User: The target is the bacterial UPF0735 ACT domain-containing protein BWY81_01185: MLKDYLIVEKSALPDYFLKVVEARRLLESGAVQQVSNVCEQVGISRSTYYKYKDKVIEPSKLPVGRKAVLLLMLNHESGVLSKVLNRLSGFGVNILTITQSLPIHDRASVTISMDISELNDSLEALLTSLEEAPGVEMLKLVAVE

The starting antibody Fv, numbered sequentially along each chain, is: VH: EVQLQQSGAELVKPGASVKLSCTASGFTFTSYVIHWVKQRPEQGLEWIGRINPRTGRTKYDPKFQGKATITADTSSNSAYLQLSSLTSEDTAVYYCSRPYGGPYFYYWGQGTLVTVSA VL: DIQMTQSPSSLSASLGGKVTITCKASQDIDELVAWYQHKPGKGPRLLIHYASTLAPGIPSRFSGSGSGRDYSFSISNLEPEDIATYYCLQFLRGFTFGGGTKLEIK

Backbone model:
């Protein structure tokens, strides 16, 4: 999910990236309502702001939060959901909700919401392990908060 | 190359404290938890706990609650294990470890011998 | 807590032979078990994970099997470098090592 990104300390970045982040914060909070005004205030051009506004991401906005929602398509084999839950347990995940839809064509969709704040490895490692579990036909990370 | 470089051997007196370090290189320190494992020749391996370096959140085996304190410093890419109120039971080799491909231990430091002696 | 009972505590075997080590969990751990090799002066080395899957770079003469509470680990075609202590590890809930098995080659 984050393979196109690097994590870089702020002191190593050109100042205009930091100003883009500041401008975005001011607009999101409502302290400044117009892009032209915020760009003038922080000292960047509007073109610089639009070029980078969706490319420089604050840590609080990364998908590695404390909650995640998974959508899985499981085949009809006995014990498939149980194996998924056990693998989540091994990674230190706390399951909050499980919702299973009505089965269609020998498949059932399952939505799992979970607290990942105590995760024992990266989220990527967790998702890969679940994708490799017997009977998991599809896995999608729906949300990370 | 992933490396976990641990601090050198310690000779300490009963009742004192010691702080061991584990410095990471070859990977993004904040992307992986760091575990600590105790090894005694007669008692084998025991998991102590772990830290998420990004959040500072820790988890401990109940046996080490109050004995061990795990911290991390993202500016130096280092995790630390502090052991308090040392006794002869704390004489051991202490390893740091990072997972790969699952929640279990894969990359290991070289170990730090702690000897508690009067 | 989940306990891991590993046996035997020590073994002697001949070069080229085969040994088997067992671990019994106090509850069903659904194959969430790993096997480690530990030699003095080095950190442990992962051999097997998820009961039967070889770790990267591990020769196929190492194998694992089992389900539920009962797990086995085997080394065939024993070589001198296999002299070590071997541990199982459950990772379903927290982490618990077995007591270890010291392997000697006569």
């Amino acid at each position: 999910m984050l393979k196109d990104y690097l994590i870089v300390e702020k002191s190593a970045l050109p100042d205009y990236f930091l100003k883009v982040v500041e401008a975005r914060r001011l607009l999101e909070s409502g302290a400044v309502q117009q892009v032209s005004n915020v760009c003038e205030q922080v000292g960047i051009s509007r073109s610089t702001y639009y070029k980078y506004k969706d490319k420089v991401i604050e840590p609080s906005k990364l998908p590695v939060g404390r909650k995640a929602v998974l959508l899985l398509m499981l085949n009809h084999e006995s014990g498939v959901l149980s194996k998924v839950l056990n693998r989540l347990s091994g990674f230190g995940v706390n399951i909050l909700t499980i919702t299973q839809s009505l089965p269609i064509h020998d498949r059932a969709s399952v939505t799992i919401s979970m607290d990942i704040s105590e995760l024992n490895d990266s989220l990527e490692a967790l998702l890969t392990s679940l994708e490799e579990a017997p009977g998991v036909e599809m896995l999608k990370l729906v949300a990370v908060e | 190359e992933v490396q976990l470089q641990q601090s050198g051997a310690e000779l300490v007196k009963p009742g004192a404290s010691v702080k061991l370090s584990c410095t990471a290189s070859g990977f993004t320190f904040t992307s992986y938890v760091i575990h600590w494992v105790k090894q005694r020749p007669e008692q084998g391996l025991e998991w102590i706990g772990r830290i998420n370096p990004r959040t500072g959140r820790t988890k401990y085996d109940p046996k080490f609650q109050g004995k061990a304190t795990i911290t991390a410093d993202t500016s130096s890419n280092s995790a630390y294990l502090q052991l308090s109120s040392l006794t002869s039971e704390d004489t051991a080799v202490y390893y740091c470890s990072r997972p790969y491909g699952g929640p279990y231990f894969y990359y290991w430091g070289q170990g730090t011998l702690v000897t508690v002696s009067a | 807590d989940i306990q891991m009972t590993q046996s035997p505590s020590s073994l002697s075997a001949s070069l080229g032979g085969k040994v088997t080590i067992t671990c019994k969990a106090s509850q069903d751990i659904d194959e969430l078990v790993a096997w480690y090799q530990h030699k003095p002066g080095k950190g442990p080395r992962l051999l097997i994970h998820y009961a039967s899957t070889l770790a990267p770079g591990i020769p196929s003469r190492f194998s694992g099997s089992g389900s539920g509470r009962d797990y086995s680990f085997s080394i065939s075609n024993l070589e001198p470098e296999d002299i070590a202590t071997y541990y199982c590890l459950q990772f379903l809930r927290g982490f618990t090592f077995g007591g270890g098995t010291k392997l000697e080659i006569k």

Advisor: All structures and binding changes here come from computational predictions of each variant's interface, not from measurements.

User: What do heavy R50→I and Y104→F do?

Advisor: Together they are predicted to be neutral, so the starting design remains the incumbent. In CDR-H2, heavy R50 forms a salt bridge and a backbone hydrogen bond with target E118. Isoleucine gives up both and rests against target N120, while heavy K59 picks up a salt bridge to E118, which may compensate. Neither ring at heavy 104, in CDR-H3, makes a lasting contact.

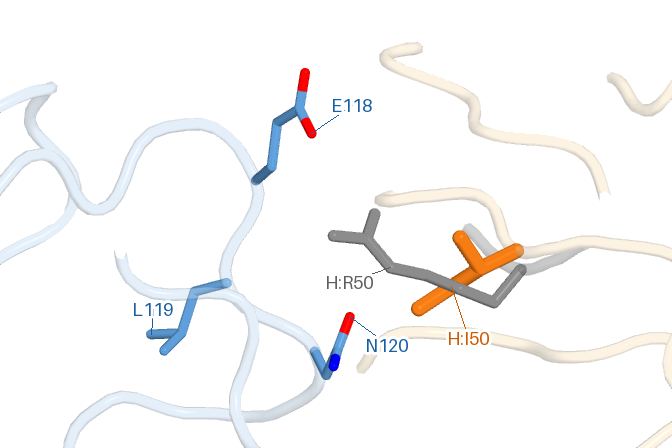
Heavy R50→I is shown near target E118, L119 and N120, with the old side chain gray, the new one orange and target residues blue. Dashes in these pictures mark polar contacts in a single prediction; a bond that most other predictions lack is treated as absent in the text.

User: What about heavy Y100→K with Y104→F?

Advisor: This mutant is also predicted to be neutral and is not kept. In CDR-H3, heavy Y100 only grazes target D121, and neither new side chain engages the target steadily. The pose shifts, and heavy R57 trades its salt bridge with target E118 for a hydrogen bond to the target S117 backbone. Gains and losses may roughly cancel.

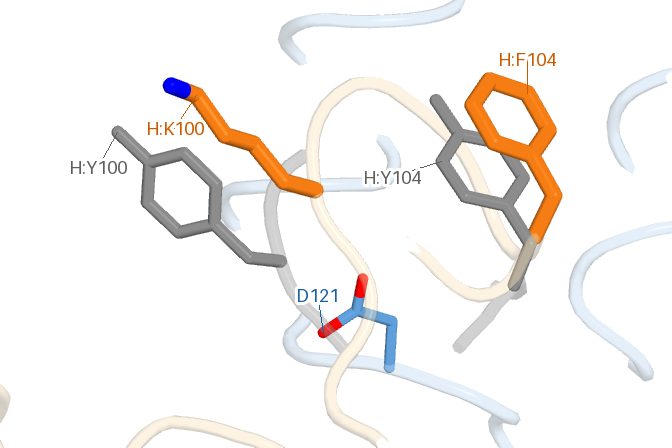
Heavy Y100→K and Y104→F are shown with target D121.

User: And heavy Y32→F and V33→Y, with light F91→D and F95→H?

Advisor: The predicted effect is strongly negative, and the incumbent stays. In CDR-H1, heavy V33 originally sits against target N120, and heavy Y32 brushes target D121. In CDR-L3, light F91 and F95 lightly touch target G90 and N120, respectively. The mutant has no reliable predicted placement, so contacts cannot show which replacement is responsible.

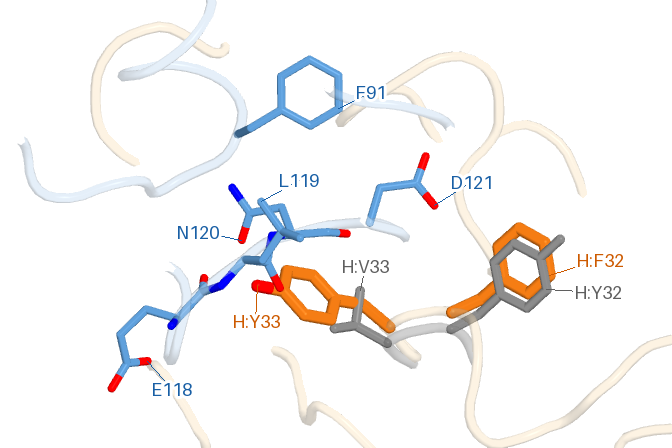
Heavy V33→Y and Y32→F are laid onto the incumbent's pose beside target F91, E118, L119, N120 and D121.

User: How about heavy Y32→H, G102→D and Y104→F, with light R93→Q?

Advisor: This combination is predicted to be beneficial, and all four replacements enter the incumbent. Heavy H32 hydrogen-bonds to target D121, which tyrosine only skimmed. Heavy V33 also gains packing against D121, and light F95 against target N120. Heavy D102 remains at the fringe of target F91 and D121, while heavy F104 and light Q93 have no stable partners. A closer fit around target N120 and D121 is a plausible cause, though no single replacement can take the credit.

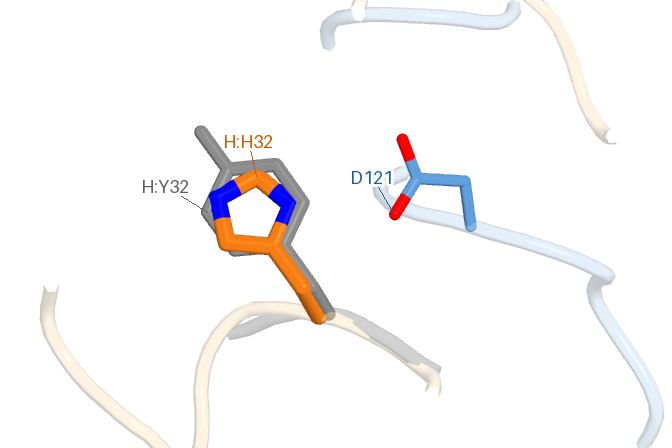
Heavy Y32→H is shown with target D121, with the old binder laid onto the new pose.

User: What does heavy T58→A do?

Advisor: It is predicted to be neutral, leaving the incumbent unchanged. Threonine and alanine at this CDR-H2 position both scarcely reach target E118, which suggests the side chain contributes little. Heavy R54 loses its packing against target P63 at no evident cost.

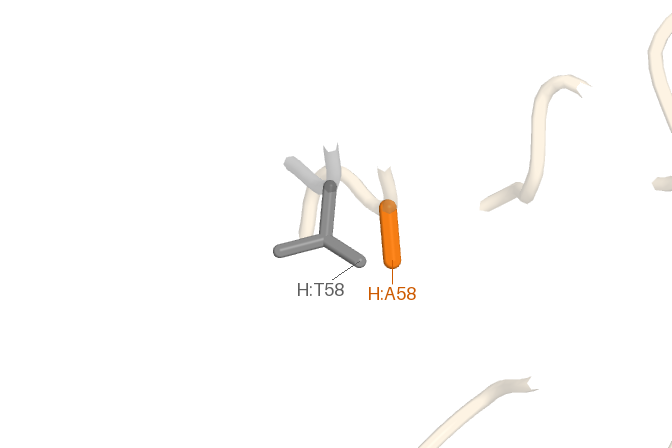
Heavy T58→A is shown with no target residue close enough to draw.

User: And heavy V33→Y alone?

Advisor: The replacement is predicted to be strongly deleterious and is dropped. Valine fits against target N120 and D121, whereas tyrosine spreads across target L119 to S122 in a shifted pose. Some new contacts form, but the hydrogen bonds from heavy H32 to target D121 and from heavy R50 to target N120 disappear. The ring is probably too bulky for the original fit, even though it touches more of the target.

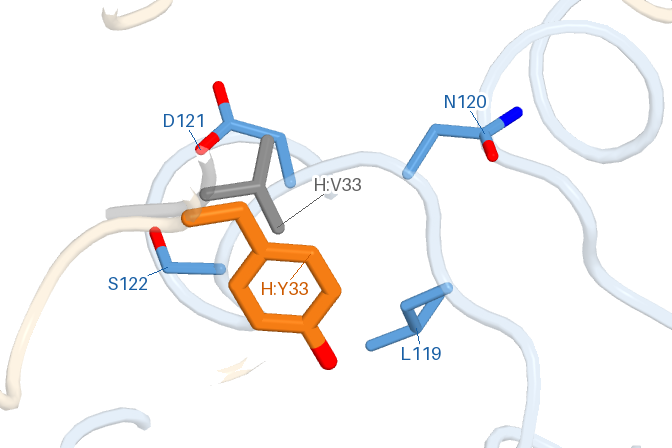
Heavy V33→Y is shown with target L119, N120, D121 and S122.

User: What happens with heavy G101→P and light F95→Y?

Advisor: A large negative effect is predicted, so neither is kept. Heavy G101, in CDR-H3, grazes target F91 and A125; proline retains only the latter. Light Y95 loses the packing that phenylalanine makes with target N120. The antibody repositions, and heavy H32 and V33 lose their hold on target D121. Proline may restrict the loop's backbone, or the added hydroxyl may fit poorly, but this mutant cannot separate the two.

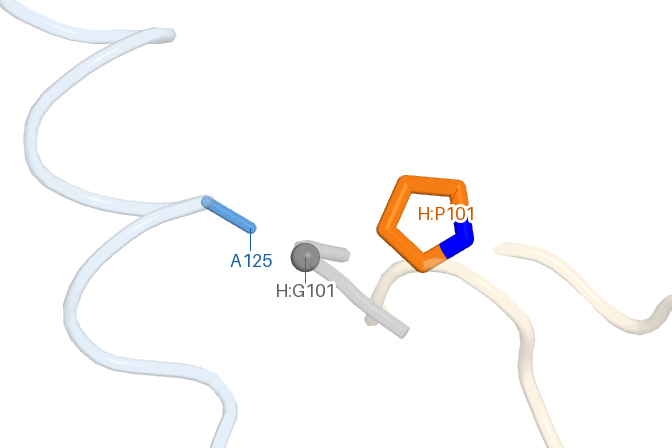
Heavy G101→P is shown with target A125.

User: What about heavy Y100→K with light Y50→R?

Advisor: The predicted effect is positive, and this mutant becomes the incumbent. In CDR-L2, light Y50 lies against target R87 and hydrogen-bonds to target S129. Arginine keeps the packing, loses the bond and brings like charges together, while heavy K100 merely brushes target D121. These local contacts do not explain the gain. It may arise elsewhere: heavy H35 gains a hydrogen bond to the target N120 backbone, and heavy R50 and K59 settle against target E118, although heavy R50 loses its salt bridge.

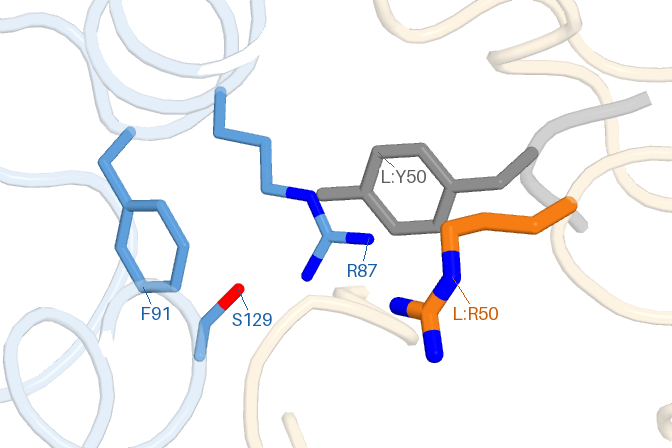
Light Y50→R is shown with target R87, F91 and S129.

User: How does heavy P99→I fare?

Advisor: It is predicted to be highly deleterious, so proline stays. This CDR-H3 residue rests against target D121, and isoleucine reaches target N120 as well. However, the pose moves, breaking the hydrogen bond from the heavy G101 backbone to D121 and the packing of heavy D102 and F104 against target F91 and G90, respectively. Proline's rigid ring may hold the loop in a shape that positions those neighbors.

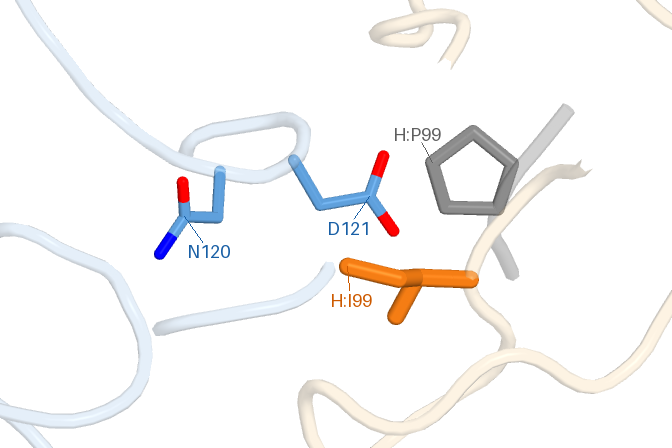
Heavy P99→I is shown with target N120 and D121.

User: And heavy H32→E with light F95→H?

Advisor: The pair has a strongly negative predicted effect and is discarded. In the incumbent, heavy H32 now only skims target D121, and light F95 leans on target N120. The mutant cannot be placed with confidence. Glutamate might repel target D121, and histidine might pack less well than phenylalanine, but both explanations are conjecture.

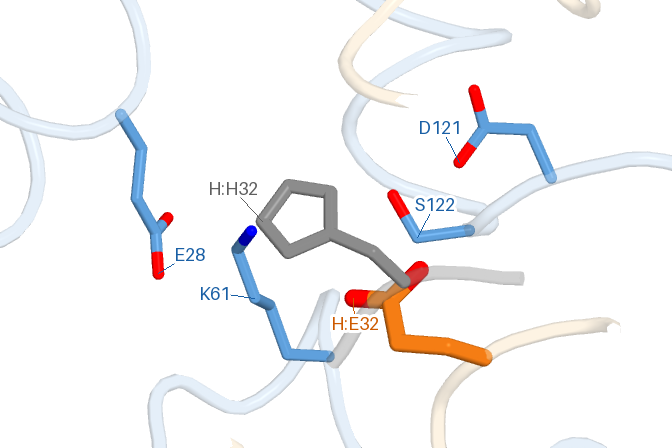
Heavy H32→E is shown with target E28, K61, D121 and S122.

User: What about heavy H32→F and F104→P, with light V33→L and R50→Y?

Advisor: These are predicted to be strongly deleterious together, and the incumbent stands. Heavy F104 has by now come to lie against target G90, F91 and N120. Proline loses all of that in an altered pose, and heavy F32 makes no lasting contact. Light Y50 recovers its hydrogen bond to target S129, while light 33, in CDR-L1, has no steady partner either way. Losing the heavy F104 ring is a plausible cause, though it is not tested alone.

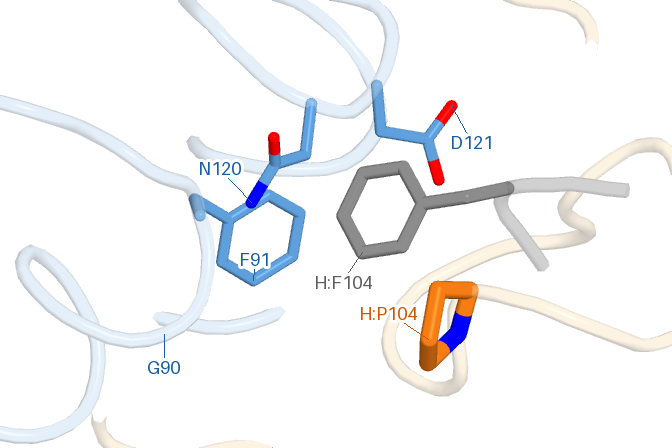
Heavy F104→P is shown with target G90, F91, N120 and D121.

User: What do heavy K100→D and D102→G do?

Advisor: Their predicted effect is sharply negative, so neither carries forward. Heavy D102 lies against target F91 and hydrogen-bonds to target S129, whereas glycine offers only glancing contact. The pose changes, and heavy F104 loses its packing against target G90 and F91. Heavy 100 stays marginal to target D121, but now carries the same charge. The lost hydrogen bond, charge repulsion or both could be responsible.

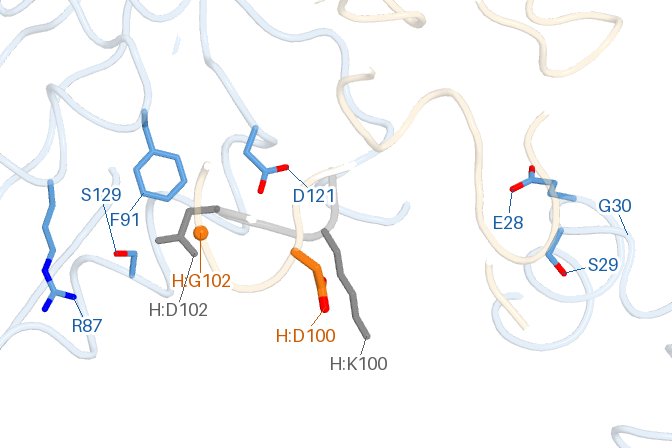
Heavy D102→G and K100→D are shown with target E28, S29, G30, R87, F91, D121 and S129.

User: How about heavy F27→L and R50→L?

Advisor: This mutant is predicted to be highly deleterious and is set aside. Heavy 27, in CDR-H1, has no stable target contact before or after. Heavy R50 hydrogen-bonds to the backbone of target E118 and L119, which leucine's side chain cannot do. The antibody shifts, and light D30 loses its salt bridge to target K83. Since isoleucine at heavy 50 is tolerated in an earlier mutant, arginine may matter more in this pose, or heavy F27 may support its loop from within.

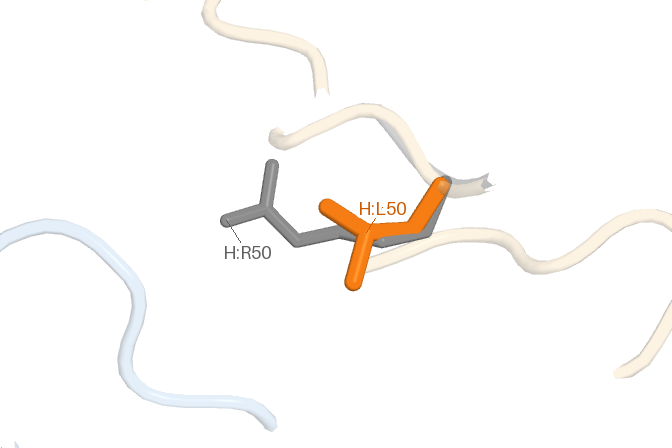
Heavy R50→L is shown with the old binder laid onto the new pose and no target residue close enough to draw.

User: And heavy H32→R?

Advisor: The replacement is predicted to be beneficial and joins the incumbent. Where histidine hardly reaches target D121, arginine packs against it and forms a salt bridge. Its length and positive charge probably suit this acidic loop residue, and here no other replacement shares the credit.

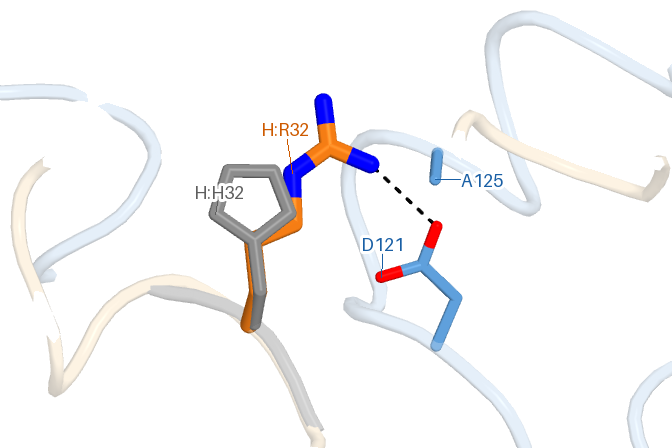
Heavy H32→R is shown with target D121 and A125, with the old binder laid onto the new pose.

User: Which design comes out best overall?

Advisor: The best carries heavy Y32→R, Y100→K, G102→D and Y104→F, with light Y50→R and R93→Q. The predicted effect relative to the start is strongly positive, and the interface is modelled with confidence. Its sequence is: VH: EVQLQQSGAELVKPGASVKLSCTASGFTFTSRVIHWVKQRPEQGLEWIGRINPRTGRTKYDPKFQGKATITADTSSNSAYLQLSSLTSEDTAVYYCSRPKGDPFFYYWGQGTLVTVSA VL: DIQMTQSPSSLSASLGGKVTITCKASQDIDELVAWYQHKPGKGPRLLIHRASTLAPGIPSRFSGSGSGRDYSFSISNLEPEDIATYYCLQFLQGFTFGGGTKLEIK

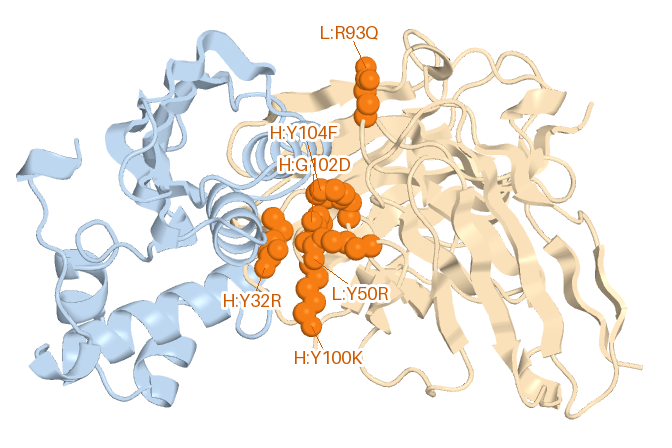
The whole final complex shows the target in pale blue and the binder in pale orange, with side chains that differ from the start as orange spheres.

User: What does this target want from a binder?

Advisor: The predictions favor a close fit around the target loop from E118 to D121. That means a long, positive arginine at heavy 32, compact valine at heavy 33 and proline at heavy 99, all meeting target D121, with the heavy G101 backbone bonding to it. Heavy H35 and aromatic light F95 hold target N120, while heavy R50 donates hydrogen bonds to the loop's backbone.

On the target helices, they favor aromatic heavy F104 against target G90 and F91, a hydrogen-bond acceptor in heavy D102 for target S129, acidic light D30 beside target K83, and light L32 and L92 against target N86. Support for these comes from contacts and, for the heavy residues, combined replacements.

The clearest things to avoid are a bulky ring at heavy 33 and isoleucine at heavy 99. Acidic residues at heavy 32 or 100, phenylalanine at heavy 32, leucine at heavy 50, proline at heavy 101 or 104, and polar rings at light 95 are also suspect, although each appears only alongside other replacements.